Designing a minibinder against PZ12b

The site on the bacterial protein PZ12b poses a mixed chemical problem: a strand and neighboring helices place oily side chains, which favor burial, beside charged ones, which need water or a polar partner. Structures and outcomes here are computed rather than measured, so read every binding effect as a prediction.

Target sequence: MKLNLKKSFQKDFDKLLLNGFDDSVLKEVILTLRKKEPLPPPFKDHALKGVWKPYRECHIKPDVLLVYRVKDNVLTLVRLGSHSELF

Starting 65-residue binder: PPDEFEIVFDSAADFMRFMSYRRLLARLIRSGASRRELRRLRRRYVRESGETEEALSAFESLVNQ

Modelled complex:
């Protein structure tokens, strides 16, 4: 599956890294999603509604959410950050 | 959204190299590394990864803020 990193995700990711974010869990989640495998329940993976349709979100950490989409064999990473920053 | 650009990876290995590079670069910035050290790391990443100019350009823009 191809992996597409939107500019918004890249900025979010770099900002978190500059603040000391540990990306090990995020890497595992992305690798799991690339295989089209379900995320374990603690990640609370679910579809978003409204203006965020057809995106999904999951919880990398309680305060770090990943917004993403899978379509046409492409995993697109859209945003990464806290609920208040994203919504 | 205007002016947004994307980085596309065909392989997990290339993506993992990209993430490792961004993580290491962020660590160097946090520790006060010189611009020369950051450029040296960038050159090594380009050599080892087969060059993804968009990935390098995006991160360098963030560093220059």
């Amino acid at each position: 599956m191809k992996l597409n990193l939107k500019k918004s995700f890249q900025k979010d990711f770099d900002k978190l890294l500059l603040n000391g974010f540990d990306d090990s869990v995020l890497k595992e989640v992305i690798l799991t999603l690339r295989k089209k495998e379900p995320l374990p329940p603690p990640f609370k993976d679910h579809a978003l509604k409204g203006v965020w349709k057809p995106y999904r979100e999951c919880h990398i950490k309680p305060d770090v959410l990943l917004v993403y989409r899978v379509k046409d064999n492409v995993l697109t990473l859209v945003r990464l950050g806290s609920h208040s920053e994203l919504f | 959204p205007p002016d947004e650009f994307e980085i596309v990876f065909d392989s997990a290995a290339d993506f993992m190299r990209f993430m490792s590079y961004r993580r290491l670069l962020a660590r160097l910035i946090r520790s006060g590394a010189s611009r020369r050290e950051l450029r040296r790391l960038r050159r090594r990443y380009v050599r080892e990864s087969g060059e993804t100019e968009e990935a390098l350009s995006a991160f360098e823009s963030l560093v220059n803020q």

Each trial alters the current lead, initially the starting binder. Residues belong to the binder unless marked as the target's.

1. Q: Glu4 forms a salt bridge with target Lys6, Glu6 hydrogen-bonds to target Asn4, and Leu62 grazes the target. Would E4K/E6W/L62K change binding? A: No, predicted binding is essentially the same, and the lead stays. Lys4 loses the bridge, Lys62 makes only glancing contact, and Trp6 keeps the hydrogen bond while reaching target Leu5. The bridge may be dispensable, or its loss offset.

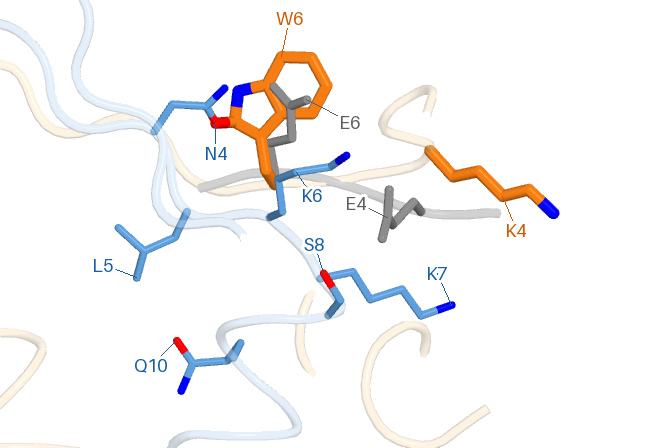
E6W and E4K beside target Asn4, Leu5, Lys6 and Lys7, with old side chains gray, new ones orange and target residues blue. Here and below, any dashes link polar atoms that lie close in one sampled model; only those that persist from model to model count as bonds in the text.

2. Q: Glu4 and Asp10 pair with target Lys6 and Lys2 respectively, while Ser20 has no steady partner. Does E4F/D10N/S20Y hold on more tightly? A: Seemingly not; its modeled grip stays similar, and the lead stands. Both salt bridges disappear, and neither new ring engages. Asn10 makes a backbone hydrogen bond to target Arg34, perhaps compensating.

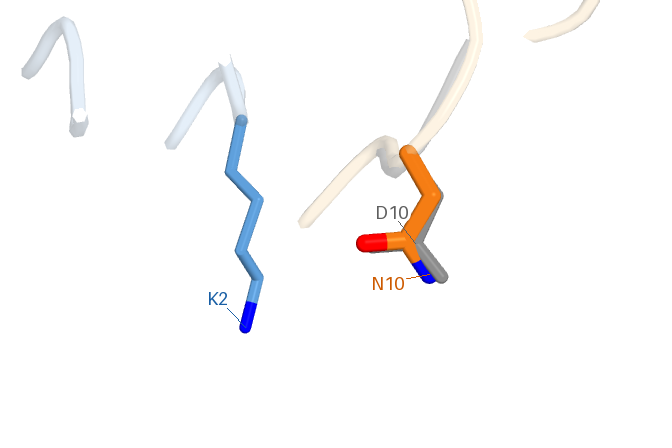
D10N beside target Lys2.

3. Q: Phe5 pairs backbones with target Lys7, strand residue Phe9 rests against target Leu3 and Leu5, and helical Ala26 meets target Leu17 and Leu18. Any binding benefit from F5R/F9T/A26T? A: None. It is a large predicted liability and is dropped. No reliable bound arrangement emerges. Added polarity at oily contacts could be responsible, but no substitution is isolated.

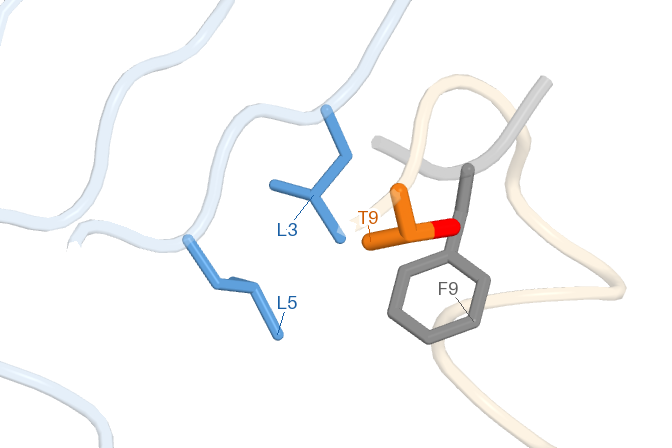
F9T beside target Leu3 and Leu5.

4. Q: Glu4 pairs with target Lys6, while Met19, on the first helix, nestles among target Phe13, Asp23, Leu26 and Lys27. Would E4L/M19L bind any differently? A: Yes, more weakly by prediction, so the lead stays. Leu4 has no lasting contact, and Leu19 retains only target Phe13 and Lys27. Branched leucine probably lacks methionine's reach.

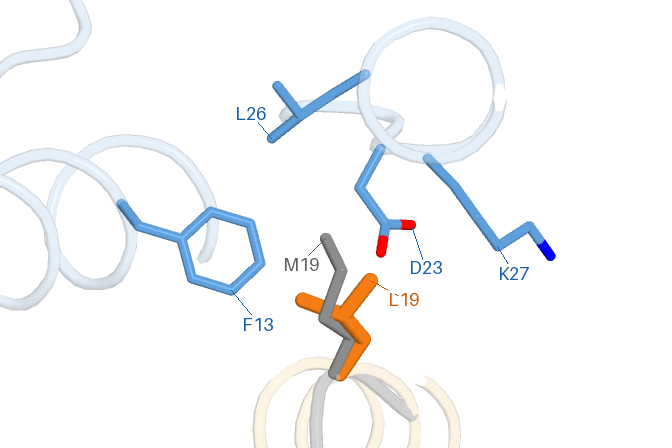
M19L among target Phe13, Asp23, Leu26 and Lys27.

5. Q: Phe9 and Phe18 both cover target Leu5, and Ala26 meets target Leu17 and Leu18. Does F9W/F18L/A26V hold on more tightly? A: Seemingly not; its predicted grip loosens greatly, and it is discarded. The binder cannot be placed confidently. All the replacements are hydrophobic, which suggests that shape matters as well as oiliness.

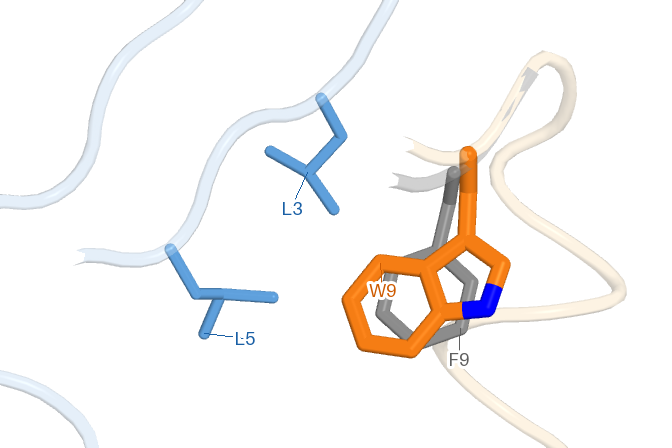
F9W beside target Leu3 and Leu5.

6. Q: Loop residue Glu6 hydrogen-bonds to target Asn4, and Ser20 lacks a steady partner. Any binding benefit from E6D/S20N? A: Yes, a predicted benefit, making this the current lead. Asp6 keeps that bond and adds a salt bridge to target Lys6, while Phe5's backbone bond moves from target Lys7 to Gln10. Asn20 makes no steady contact here, so the shorter acid is the likelier contributor.

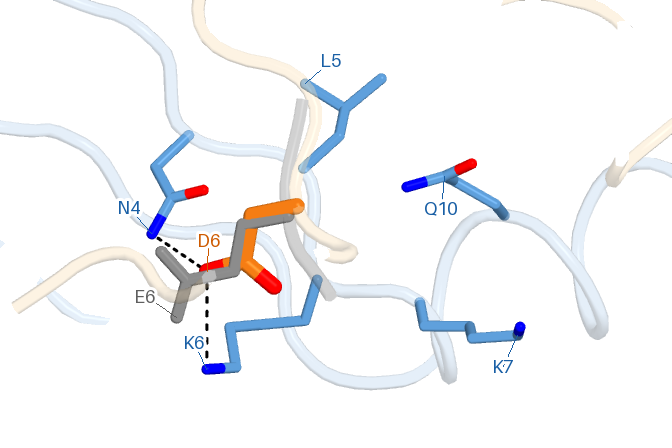
E6D near target Asn4, Lys6, Lys7 and Gln10.

7. Q: Loop residue Asp3 now pairs with target Lys6, and strand residue Ile7 leans on target Gln10. Would D3P/I7V change binding? A: No, the prediction is essentially unchanged, as is the lead. Pro3 loses the salt bridge, and Val7 loses the side-chain contact but preserves backbone pairing with target Leu5. That pairing may be position 7's main job.

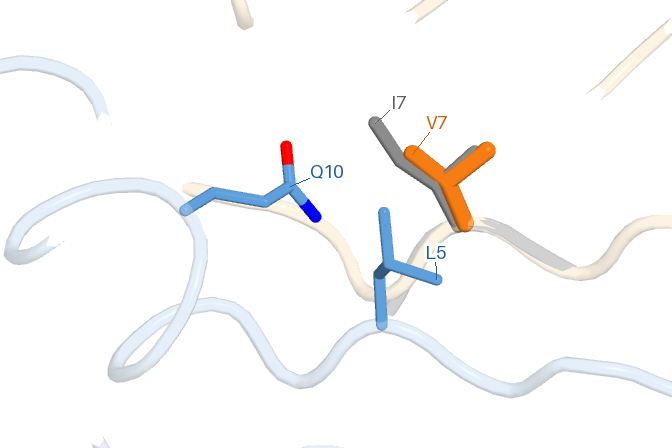
I7V beside target Leu5 and Gln10.

8. Q: Asp3 pairs with target Lys6, and strand residue Val8 touches target Asn4. Does D3P/V8T hold on more tightly? A: Seemingly not; its computed grip stays similar, and the lead remains. Pro3 again disengages, while Thr8 lies against target Lys2. Threonine's valine-like branching probably suits the strand.

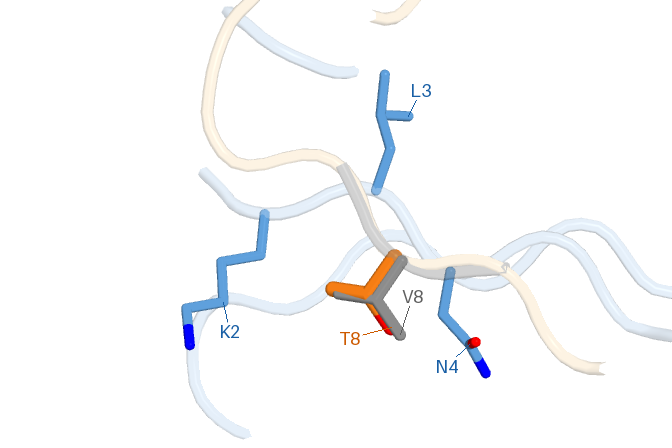
V8T beside target Lys2, Leu3 and Asn4.

9. Q: On the first helix, Phe15 contacts target Leu3, Leu5 and Ile30, while Arg30 touches target Leu18 and bonds to its backbone. Any binding benefit from F15V/R30N? A: Yes, a predicted benefit, and both carry forward. Val15 still meets both strand leucines, and Asn30 keeps the hydrogen bond. Ala12 and Met16 gain contacts with target Arg34 and Ile30 respectively, so less bulk may let the helix settle better.

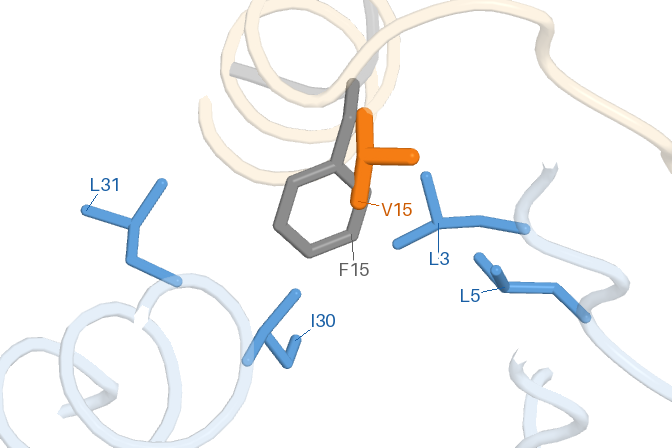
F15V among target Leu3, Leu5, Ile30 and Leu31.

10. Q: Phe9 covers target Leu5, and Met19 fills the pocket around target Phe13, Leu26 and Ile30. Would F9S/M19F bind any differently? A: Yes, more weakly in the model, so the lead stays. Ser9 keeps backbone pairing with target Leu3 but loses the packing. Phe19 occupies the pocket and reaches the target's own Phe9. Lost packing at position 9 is a plausible cause, though the new ring may also cost something.

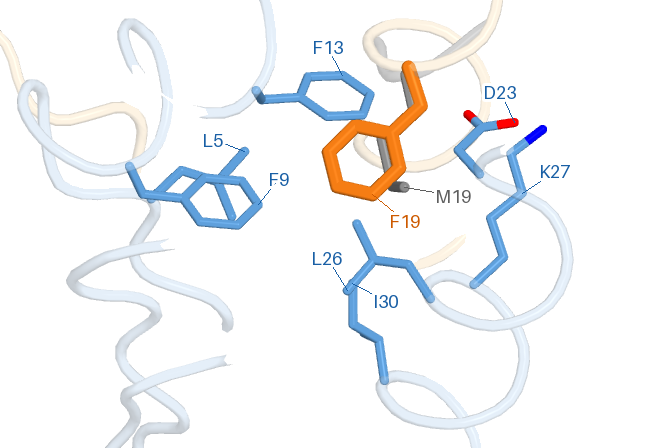
M19F among target Phe9, Phe13, Leu26, Lys27 and Ile30.

11. Q: Phe5 touches target Lys7, Ile7 pairs with target Leu5, and Met19 occupies its pocket. Does F5Q/I7R/M19R hold on more tightly? A: Seemingly not; its predicted grip loosens sharply, and it is set aside. No dependable complex results. Burying arginine in an oily pocket beside target Lys27 is probably costly, although the other substitutions may contribute.

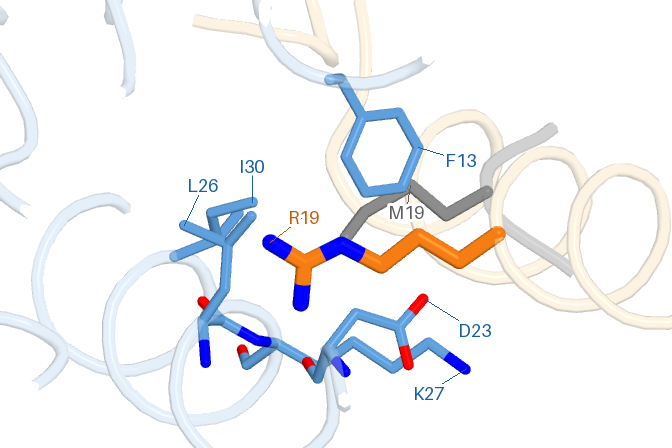
M19R, with the variant laid onto the earlier design's pose, near target Phe13, Asp23, Leu26, Lys27 and Ile30.

12. Q: Pro2 grazes target Asn4, while Asp6 bridges to target Lys6 and bonds to target Lys7's backbone. Any binding benefit from P2I/D6V? A: None. It is a predicted liability, and the lead stands. Ile2 finds no partner. Val6 rests against target Asn4, Leu5 and Lys6, but this packing apparently cannot replace the acid's polar bonds.

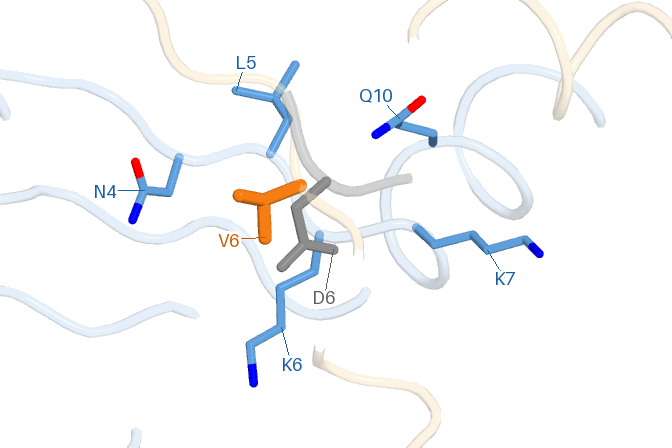
D6V beside target Asn4, Leu5, Lys6 and Lys7.

13. Q: Val8 touches target Lys2 and Asn4, and Met16 meets target Lys27, Ile30 and Leu31. Helical Arg22 bonds to target Gln10, lies against target Phe13 and bridges to target Asp14. Would V8T/M16L/R22Q change binding? A: Yes, predicted binding weakens, and the lead stays. Thr8 gains a hydrogen bond to target Asn4, Leu16 loses target Ile30, and Gln22 trades the salt bridge for a hydrogen bond. Lost charge pairing and shorter reach may both matter.

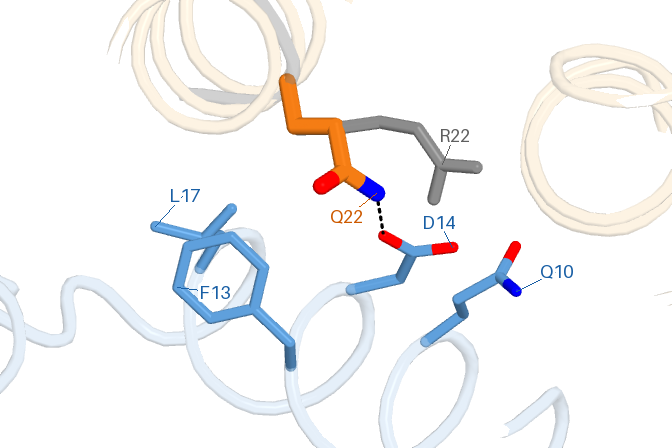
R22Q near target Gln10, Phe13, Asp14 and Leu17.

14. Q: Asp6 bridges to target Lys6, Phe9 covers target Leu5, and Asn20 now hydrogen-bonds to target Lys27. Does D6P/F9Q/N20Q hold on more tightly? A: Seemingly not; its modeled grip is far looser, and it is dropped. Pro6 and Gln20 disengage, while Gln9 keeps only backbone pairing. The polar and hydrophobic losses probably add up.

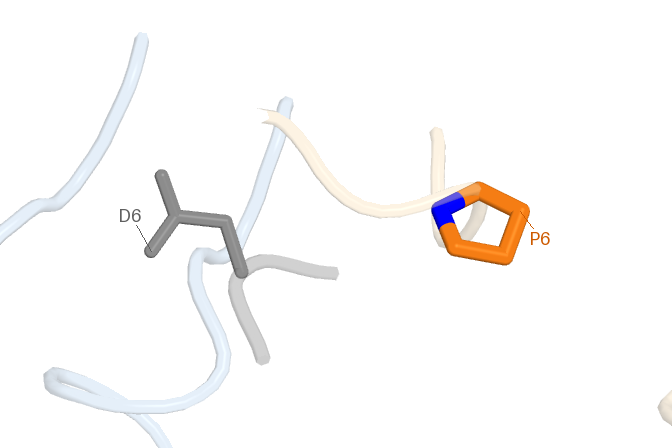
D6P, with the old binder laid onto the new pose and no target residue close enough to draw.

15. Q: Ile7 touches target Gln10, Phe18 covers target Leu5, and Arg22 bridges to target Asp14. Any binding benefit from I7V/F18A/R22Q? A: None. It is a large predicted liability, so the lead remains. Val7 keeps its backbone bond, but Ala18 falls short of the target and Gln22 merely brushes it. Since I7V is tolerated in trial 7, the helix substitutions are the likelier causes.

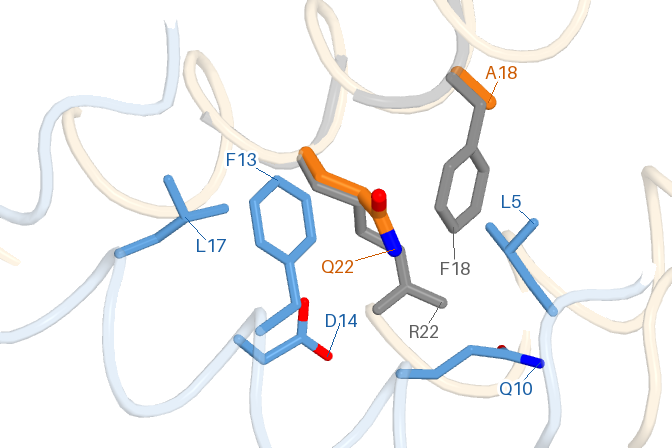
R22Q and F18A near target Leu5, Gln10, Phe13 and Asp14.

16. Q: Phe9 covers target Leu5, and Arg22 engages target Gln10, Phe13 and Asp14. Would F9L/R22N bind any differently? A: Yes, more weakly by prediction, and neither is kept. Leu9 preserves backbone pairing but shifts its packing to target Leu3, while Asn22 retains only target Phe13. A short, neutral amide seems a poor stand-in for arginine, though losing the ring may also count.

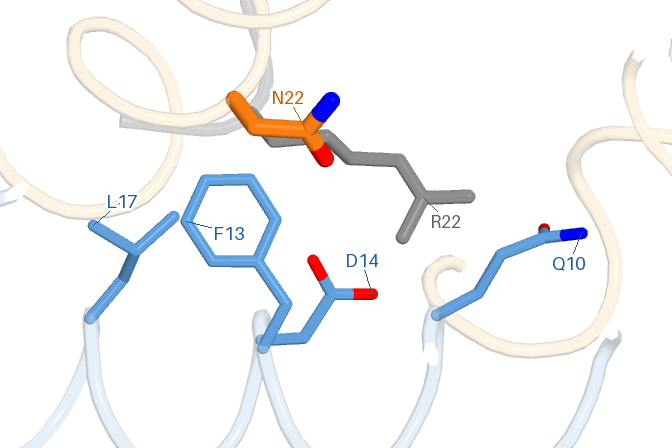
R22N near target Gln10, Phe13, Asp14 and Leu17.

17. Q: Ile7 touches target Gln10, Asn30 bonds to target Leu18's backbone, and Arg42, on the second helix, has no steady partner. Does I7V/N30R/R42M hold on more tightly? A: Seemingly yes, in the model, and it becomes the current lead. Val7 keeps its backbone pairing, and Met42 stays unengaged. The restored Arg30 keeps the hydrogen bond and adds packing against target Leu18 and Gly20. That reach may help, as may new bonds from Asp3 to target Lys6 and Ser61 to target Asp14.

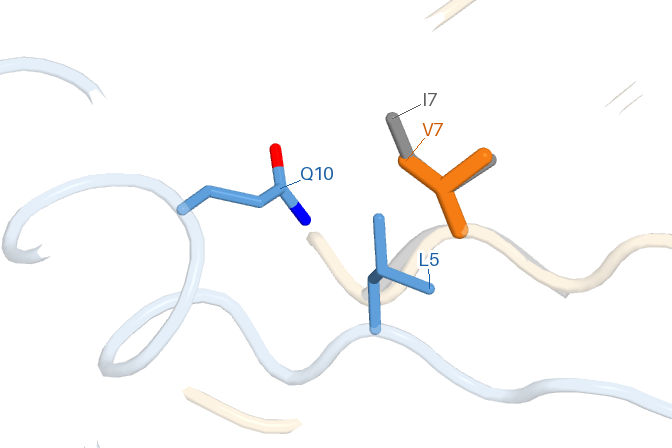
I7V beside target Leu5 and Gln10.

18. Q: Val8 touches target Lys2 and Asn4, while Glu4 and second-helix Arg39 have no steady contacts in this lead. Any binding benefit from E4L/V8T/R39E? A: Yes, a predicted benefit, and all are kept. Thr8 hydrogen-bonds to target Asn4 and Arg22 to target Gln10, while Leu4 and Glu39 remain unengaged. The bonds may help, but earlier V8T variants bring no gain, so contacts explain this only partly.

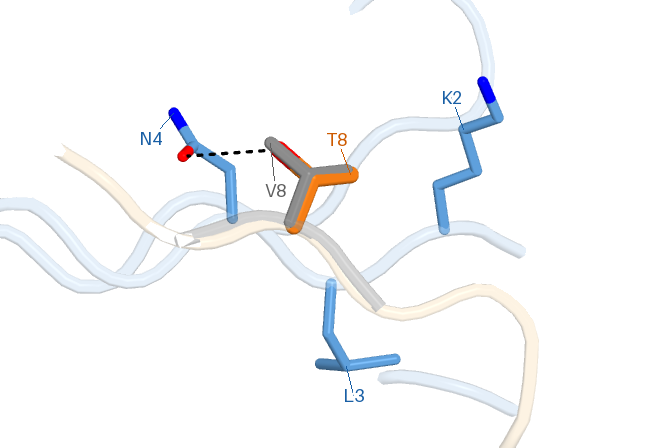
V8T beside target Lys2, Leu3 and Asn4.

The best design comes from trial 18 and is predicted to bind far better than the start, with a confidently modeled interface. It carries E4L/E6D/I7V/V8T/F15V/S20N/R39E/R42M.

Final sequence: PPDLFDVTFDSAADVMRFMNYRRLLARLIRSGASRRELERLMRRYVRESGETEEALSAFESLVNQ

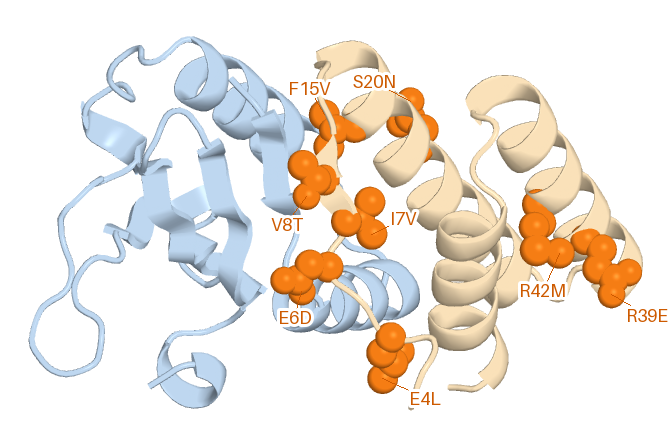
The final complex, with the target pale blue, the binder pale orange and side chains that differ from the start as orange spheres.

The predictions favor a binder strand whose positions 7 and 9 pair backbones with target Leu5 and Leu3, backed by a closely fitted hydrophobic face. That face has phenylalanine at 9 and 18, compact valine at 15, flexible methionine at 16 and 19, and alanine at 26. Around it, they favor aspartate at 6 for target Lys6, arginine at 22 for target Asp14 and Gln10, and arginine at 30 for target Leu18. Threonine at 8 and asparagine at 20 offer further hydrogen bonds, while position 4 tolerates varied side chains.

Because substitutions come in groups, these individual preferences remain inferences. The predictions disfavor variants that replace Phe9 or Met19, shrink Phe18, or remove the charge at 6 or 22, especially when several of these contacts are disturbed together.